Designing a minibinder against a tRNA adenine deaminase

A methionine lies on the surface of our target, its flexible, oily side chain within reach of two helices of a 67-residue minibinder. The target is the tRNA(adenine(34)) deaminase from Halobacteriales.

Target sequence: MSGSTFDEFDHDSHMRTAFELAQEAAARGDRPFGSVLVRDDTAIMTDSNRVVTEDDIRRHPELHLAYRACQEYDPDERAEMVMYTSTEPCPMCAGGMRTAGFSRVVYSVGSDEIAAFTGNEPTVRSAEILDGISDVVGPVLNDEGRHVHREYDW

Starting binder: GNKLPKDDEEFFEFFFEMFSDDYEKYKKSGSLEDFSEKELRIAKAYAKSFKKMFPDYDFEFFDEALN

Here is the predicted structure of the unmutated complex.
């Protein structure tokens, strides 16, 4: 049997893991963001937001995983990877993922929705930054993802 | 010539790759005049993040993007 194609991946399971990581971040006192890096339908790295509790803007989970992936895997390996993340990446994180070269980025809650929760203006969308490099897929399990953010005291 | 904290050099190189195409465009003309509105929004977003990560690093490209 050949390896799994993206259409065959258990997208809902990976996204629900990202939601669990987001809830872990919230419980620690960080904003509720979680991310799962997947290869061949298997989670190979995960991260939750630690920006506040570690006092480090670099600890957005998408950015951190992109950085670690660049350290640990070559470009051809990274091109087989899919990022599942509870929230559409901000421009900084999308830039990091552009460098990492993941095949796809799958999000649940769009940056326009996050802007509404936080009272900020929407920024440049991930698909604009990742154009030609990574396919951006979303929203996935949007109602479940929105629930995570509604429970968080912004 | 700016100096980074020693632990930041590897991440700085990674972060530089994020905007390397924009920076090369800037270097060719010496200005942001040829940047589209979309390119300026992206450069400004990167510049804001850069200043938070590396507050002691002077980088003319991002200083101009913030103005």
């Amino acid at each position: 049997m050949s390896g799994s194609t993206f259409d065959e991946f258990d997208h809902d399971s990976h996204m629900r893991t990202a939601f669990e990581l987001a809830q872990e971040a919230a419980a620690r006192g960080d904003r509720p963001f979680g991310s799962v890096l997947v290869r061949d339908d298997t989670a190979i790295m995960t991260d939750s937001n630690r920006v506040v509790t570690e006092d480090d803007i670099r600890r957005h989970p998408e950015l951190h995983l992109a950085y670690r992936a660049c350290q640990e895997y070559d470009p051809d390996e990274r091109a087989e990877m899919v990022m599942y993340t509870s929230t559409e990446p901000c421009p900084m994180c999308a830039g990091g993922m552009r460098t990492a070269g993941f095949s796809r980025v799958v999000y649940s809650v769009g940056s326009d929705e996050i802007a509404a929760f936080t009272g900020n203006e929407p920024t440049v969308r991930s698909a604009e930054i990742l154009d030609g490099i990574s396919d951006v897929v979303g929203p996935v399990l949007n109602d479940e993802g929105r629930h995570v953010h509604r429970e968080y005291d912004w | 010539g700016n100096k980074l904290p020693k632990d930041d050099e590897e991440f700085f190189e990674f972060f530089f790759e994020m905007f390397s195409d924009d920076y090369e465009k800037y270097k060719k003309s010496g200005s942001l005049e040829d940047f589209s509105e979309k390119e300026l929004r992206i450069a400004k977003a990167y510049a804001k993040s850069f200043k938070k990560m590396f507050p002691d690093y002077d980088f003319e490209f991002f200083d101009e993007a913030l103005n």

Every structure and binding outcome here comes from computation, and none from experiment.

That methionine is the target's Met92. On one side of it, the binder's first helix covers the target's Leu63, Tyr67, Gly96 and Thr99. The second helix stretches from the target's Glu128 and Ile129 to its Ile57. Each variant edits the best binder so far, which we call the incumbent, and is judged against it.

We begin with phenylalanine 14 to histidine, in the first helix. Predicted affinity decreases sharply. Phe14 nestles among the target's Leu63, Ala66, Tyr67, Cys70, Gly96 and Thr99, whereas the histidine variant cannot be placed reliably on the target. A smaller, more polar ring is probably a poor match for this largely nonpolar pocket.

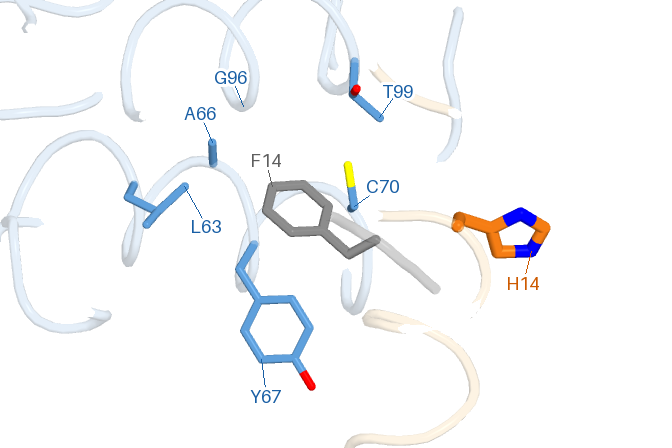
Phenylalanine 14 to histidine, overlaid on the earlier pose, with the old side chain in gray, the new in orange, and the target's Leu63, Ala66, Tyr67, Cys70, Gly96 and Thr99 in blue. Throughout, dashed lines are the polar contacts of just the one model drawn; a bond that most other predictions lack is treated as absent in the text.

Phenylalanine 12 to tyrosine, in the same helix, is predicted to be neutral. Neither ring keeps up a contact with the target, so the added hydroxyl presumably has little to affect. Elsewhere, the binder's Tyr46 loses touch with the target's Pro91. The starting design remains the incumbent.

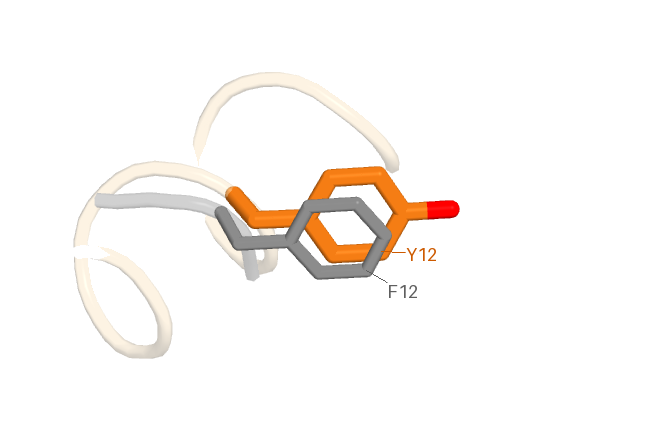
Phenylalanine 12 to tyrosine, with no target residue near enough to draw.

With lysine 52 to glutamate, in the second helix, predicted affinity increases. Both side chains rest against the target's Ile57, and Tyr46 again lets go of Pro91, so packing does not explain the gain. One possibility is that removing a positive charge eases repulsion from the target's neighbouring Arg58. We carry Glu52 forward.

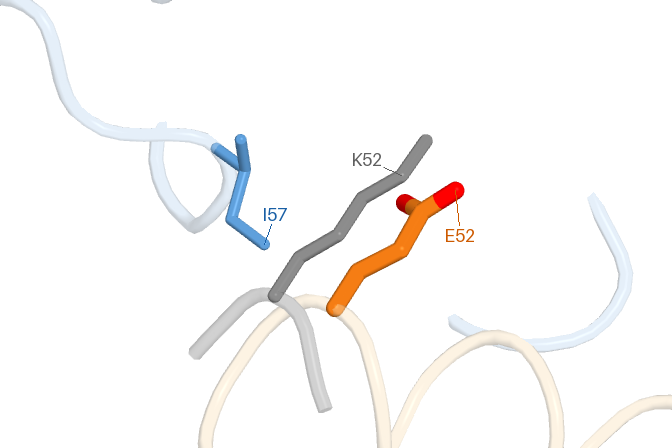
Lysine 52 to glutamate, beside the target's Ile57.

Next is lysine 38 to tyrosine, also in the second helix, and this variant is expected to be a much weaker binder. In the incumbent, Lys38 lies against the target's Glu128, hydrogen bonds to its backbone and forms a salt bridge with Asp131. With tyrosine, no trustworthy complex emerges. A bulky, uncharged ring seems ill suited to this acidic patch, and lysine stays.

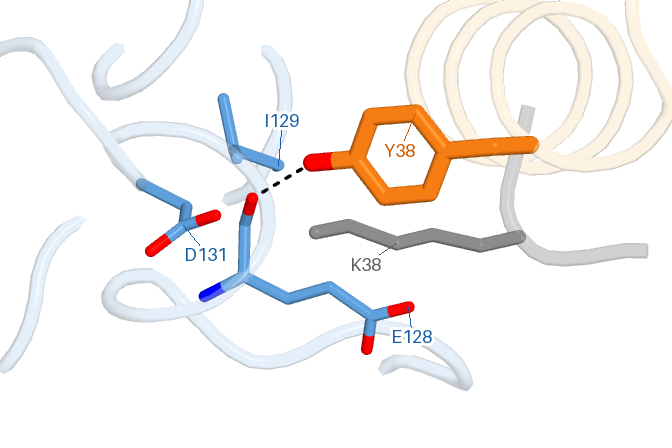
Lysine 38 to tyrosine, with the target's Glu128, Ile129 and Asp131.

Back in the first helix, phenylalanine 11 to leucine is predicted to be strongly deleterious. Phe11 spans the target's Arg58, Leu63 and Tyr67, while leucine reaches only Arg58. The binder's Phe15 picks up a contact with Leu63, but apparently that is too little compensation. Leucine is hydrophobic too, which suggests that the ring's reach and flat shape matter.

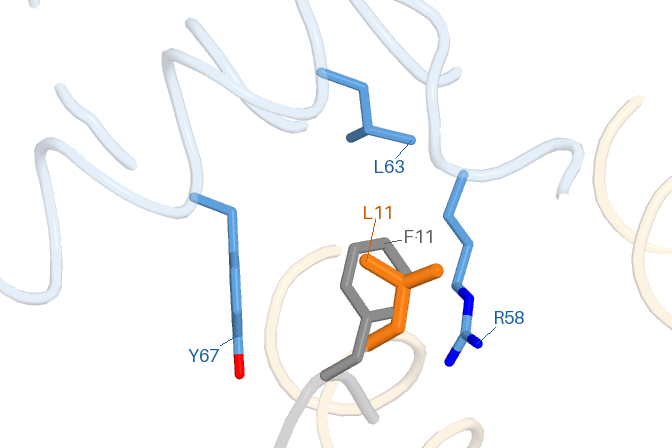
Phenylalanine 11 to leucine, with the target's Arg58, Leu63 and Tyr67.

For phenylalanine 14 to threonine, predicted affinity is far lower. The binder no longer has a dependable placement, so there are no new contacts to inspect. Threonine is short and polar, and would likely leave empty much of the space the ring fills between the target's Tyr67 and Gly96.

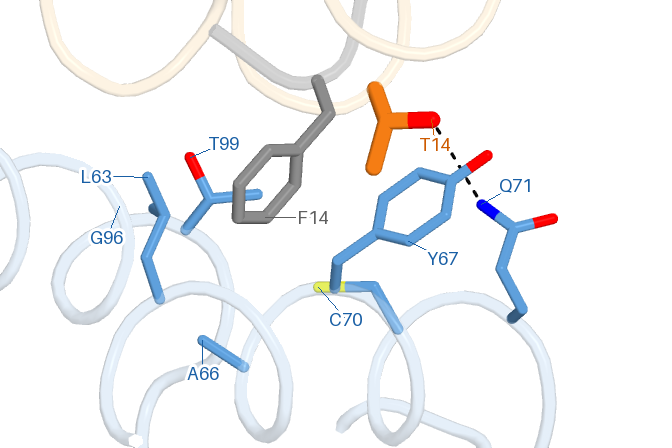
Phenylalanine 14 to threonine, among the target's Leu63, Ala66, Tyr67, Cys70, Gln71, Gly96 and Thr99.

Now two edits come together, lysine 38 to arginine and glutamate 52 to threonine. Predicted affinity is essentially unchanged. Arg38 keeps the packing and backbone hydrogen bond with the target's Glu128 but lacks the salt bridge to Asp131, and Thr52 still touches Ile57. This fits a preference for positive charge at 38 and its absence at 52, although opposing effects could be cancelling. The incumbent keeps Lys38 and Glu52.

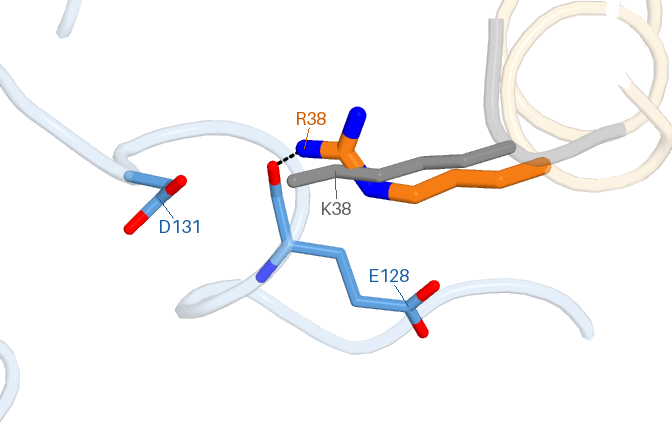
Lysine 38 to arginine, with the target's Glu128 and Asp131.

Methionine 18 to phenylalanine, in the first helix, is predicted to be beneficial. Met18 touches the target's Met92, Gly95 and Gly96. The ring keeps the glycines, gives up Met92, and adds Leu63 and Thr99. Glycines leave a helix's backbone exposed, and a broad, flat ring plausibly covers that surface better than a thin chain. Phe18 joins the incumbent.

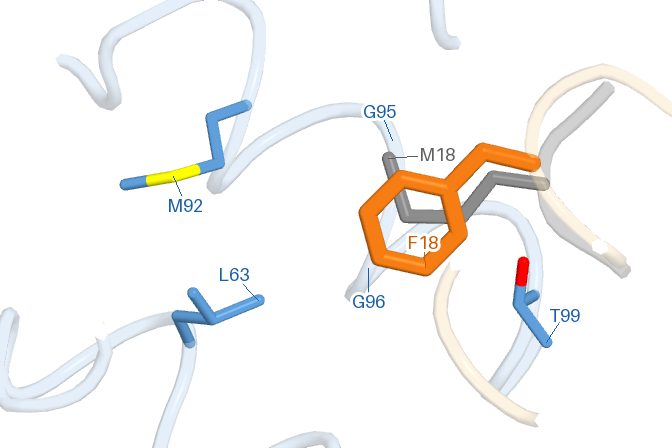
Methionine 18 to phenylalanine, with the target's Leu63, Met92, Gly95, Gly96 and Thr99.

The next variant pairs glutamate 17 to glutamine with methionine 53 to isoleucine, one edit in each helix, and it is expected to be a stronger binder. Gln17 leans on the target's Thr99 as the glutamate does. Ile53 retains Ile57 and Arg58 but withdraws from Met92, which the binder's Phe15 and Phe18 now touch. The binder's Ile42 also gains the target's Val124. The interface may be settling more snugly, though we cannot credit either edit alone. Both go forward.

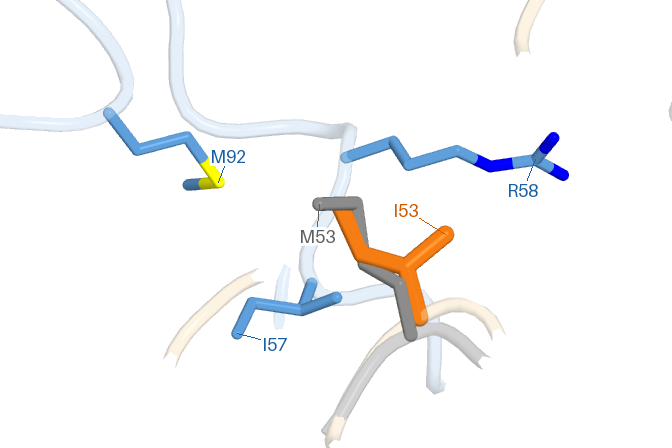
Methionine 53 to isoleucine, with the target's Ile57, Arg58 and Met92.

When we change alanine 43 to serine, predicted affinity decreases. Neither residue has a lasting contact with the target, but next door, Ile42 loses the target's Val124. Serine favors helices less than alanine does, so it may unsettle the second helix. We keep alanine.

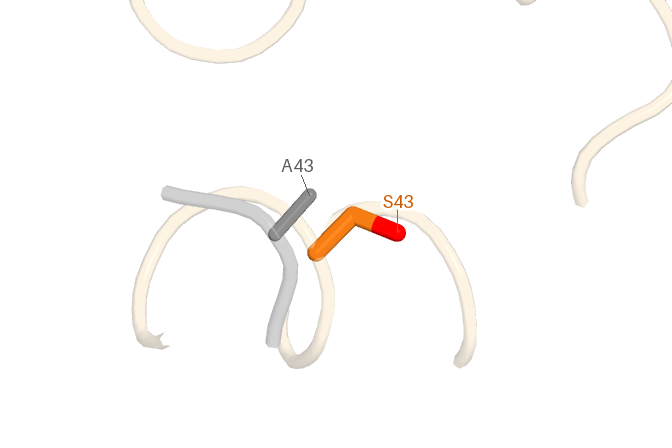
Alanine 43 to serine, with no target residue close enough to show.

Combining phenylalanine 14 to lysine with isoleucine 42 to lysine makes predicted affinity much lower. In the incumbent, Phe14 fills its pocket and Ile42 meets the target's Val124 and Ile129, while the variant has no convincing bound arrangement. Burying charge on nonpolar surfaces is usually costly, but we cannot divide the loss between these edits.

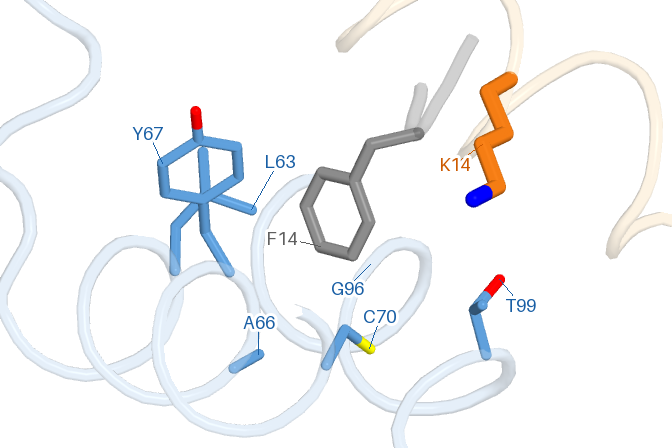
Phenylalanine 14 to lysine, among the target's Leu63, Ala66, Tyr67, Cys70, Gly96 and Thr99.

Phenylalanine 11 to isoleucine is expected to give a far weaker binder. Where the ring lies across the target's Arg58, Leu63 and Tyr67, isoleucine leaves the whole binder's position uncertain. As with leucine, a smaller aliphatic side chain seems unable to replace the aromatic surface.

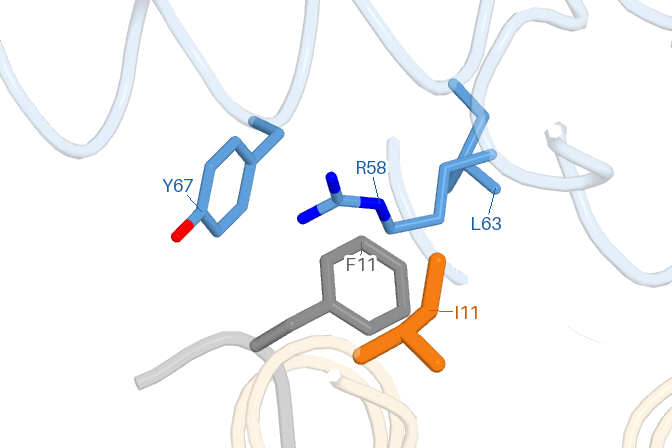
Phenylalanine 11 to isoleucine, with the target's Arg58, Leu63 and Tyr67.

With phenylalanine 14 to isoleucine, predicted affinity decreases steeply. The ring's contacts, from the target's Leu63 across to Thr99, give way to a complex too uncertain to interpret. Since isoleucine is nonpolar, polarity alone cannot account for the losses at this position. Size and shape probably count as well.

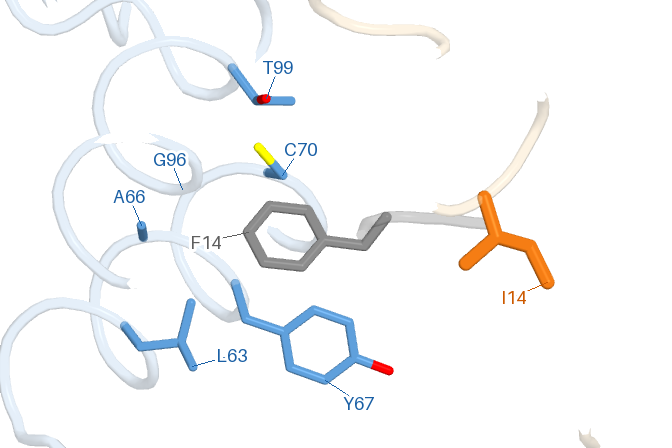
Phenylalanine 14 to isoleucine, overlaid on the earlier pose, with the target's Leu63, Ala66, Tyr67, Cys70, Gly96 and Thr99.

Glutamate 10 to arginine, together with phenylalanine 14 to leucine, is predicted to be highly deleterious. In the incumbent's first helix, Glu10 only grazes the target's Tyr67 and Gln71, whereas Phe14 is well surrounded. The variant yields no reliable placement. Earlier results make the lost ring the likelier cause, but the arginine is not tested alone.

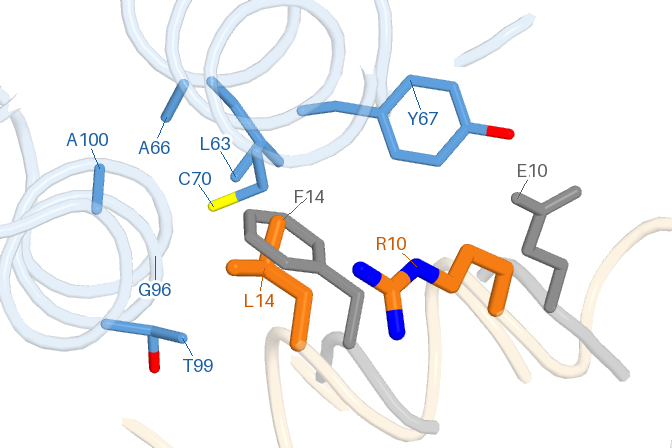
Phenylalanine 14 to leucine and glutamate 10 to arginine, with the target's Leu63, Ala66, Tyr67, Cys70, Gly96, Thr99 and Ala100.

Glutamate 10 to aspartate leaves predicted affinity about the same. The shorter acid still brushes the target's Tyr67 and no longer reaches Gln71. Such glancing contacts appear to contribute little, and the incumbent stands.

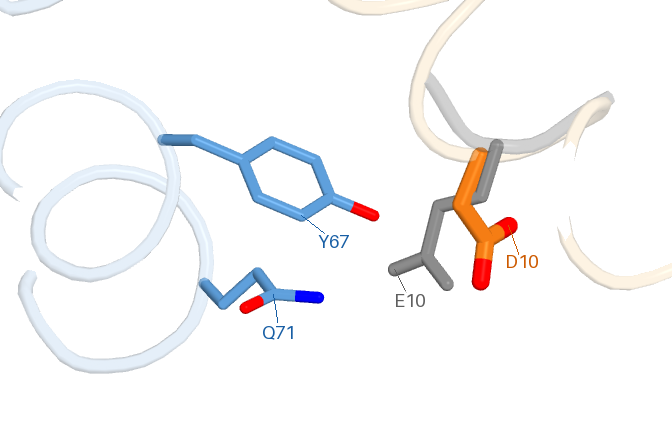
Glutamate 10 to aspartate, with the target's Tyr67 and Gln71.

A variant carrying aspartate 8 to glycine and isoleucine 42 to methionine has far lower predicted affinity. Asp8, in the first helix, forms a salt bridge with the target's Arg58, and Ile42 sits against Val124 and Ile129. After the edits, the binder cannot be positioned with confidence. Glycine removes the charge and can loosen a helix, while methionine replaces a compact side chain with a flexible one. Either or both could be responsible, and neither is kept.

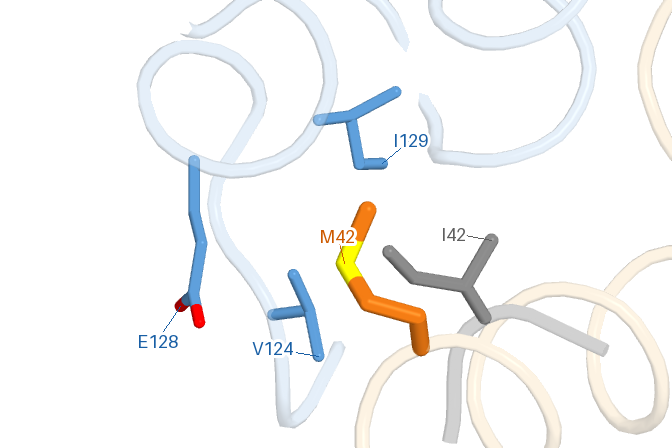
Isoleucine 42 to methionine, with the target's Val124, Glu128 and Ile129.

For aspartate 7 to glutamate, in the first helix, predicted affinity is higher. Neither residue holds a steady contact with the target, so the contacts offer no explanation. An effect on the binder's own helix is conceivable. This variant becomes the incumbent.

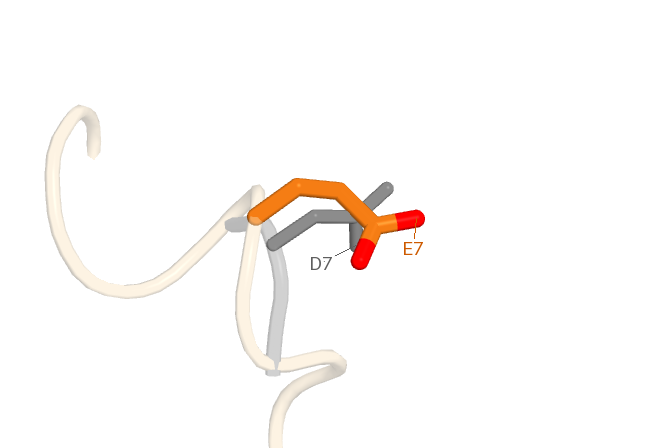
Aspartate 7 to glutamate, with no target residue within drawing distance.

That incumbent is the best design overall, and it is expected to be a much stronger binder than the starting design. It carries aspartate 7 to glutamate, glutamate 17 to glutamine, methionine 18 to phenylalanine, lysine 52 to glutamate and methionine 53 to isoleucine, and its interface is predicted with confidence.

Final binder: GNKLPKEDEEFFEFFFQFFSDDYEKYKKSGSLEDFSEKELRIAKAYAKSFKEIFPDYDFEFFDEALN

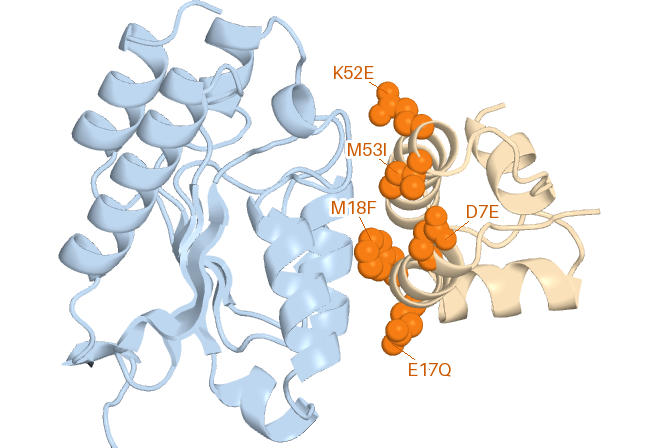
The whole final complex, with the target in pale blue, the binder in pale orange, and side chains that differ from the start as orange spheres.

So what does this target want? Above all, the predictions favor an aromatic face on the binder's first helix. Phe11 lies across the target's Arg58, Leu63 and Tyr67, Phe14 fills the pocket between Tyr67 and Gly96, and Phe18 covers Gly95 and Gly96 beside Met92. Nonpolar residues on the second helix extend this surface, with Ile42 against the target's Val124 and Ile129, and Ile53 against Ile57 and Arg58, although neither position is tested alone.

Around that core, the predictions favor complementary charge. That means a positive side chain at binder position 38, near the target's Glu128 and Asp131, and glutamate over lysine at 52. In the final model, the binder's Asp8 also pairs with the target's Arg58, while its Arg41 pairs with Glu128 and hydrogen bonds to the backbone of Thr123. Away from the contacts, they prefer glutamate to aspartate at 7 and alanine to serine at 43.

They argue against tyrosine at 38, and they suggest caution in changing Asp8 or Ile42. Most consistently, they disfavor replacing Phe11 or Phe14 with anything smaller, even when the replacement is hydrophobic.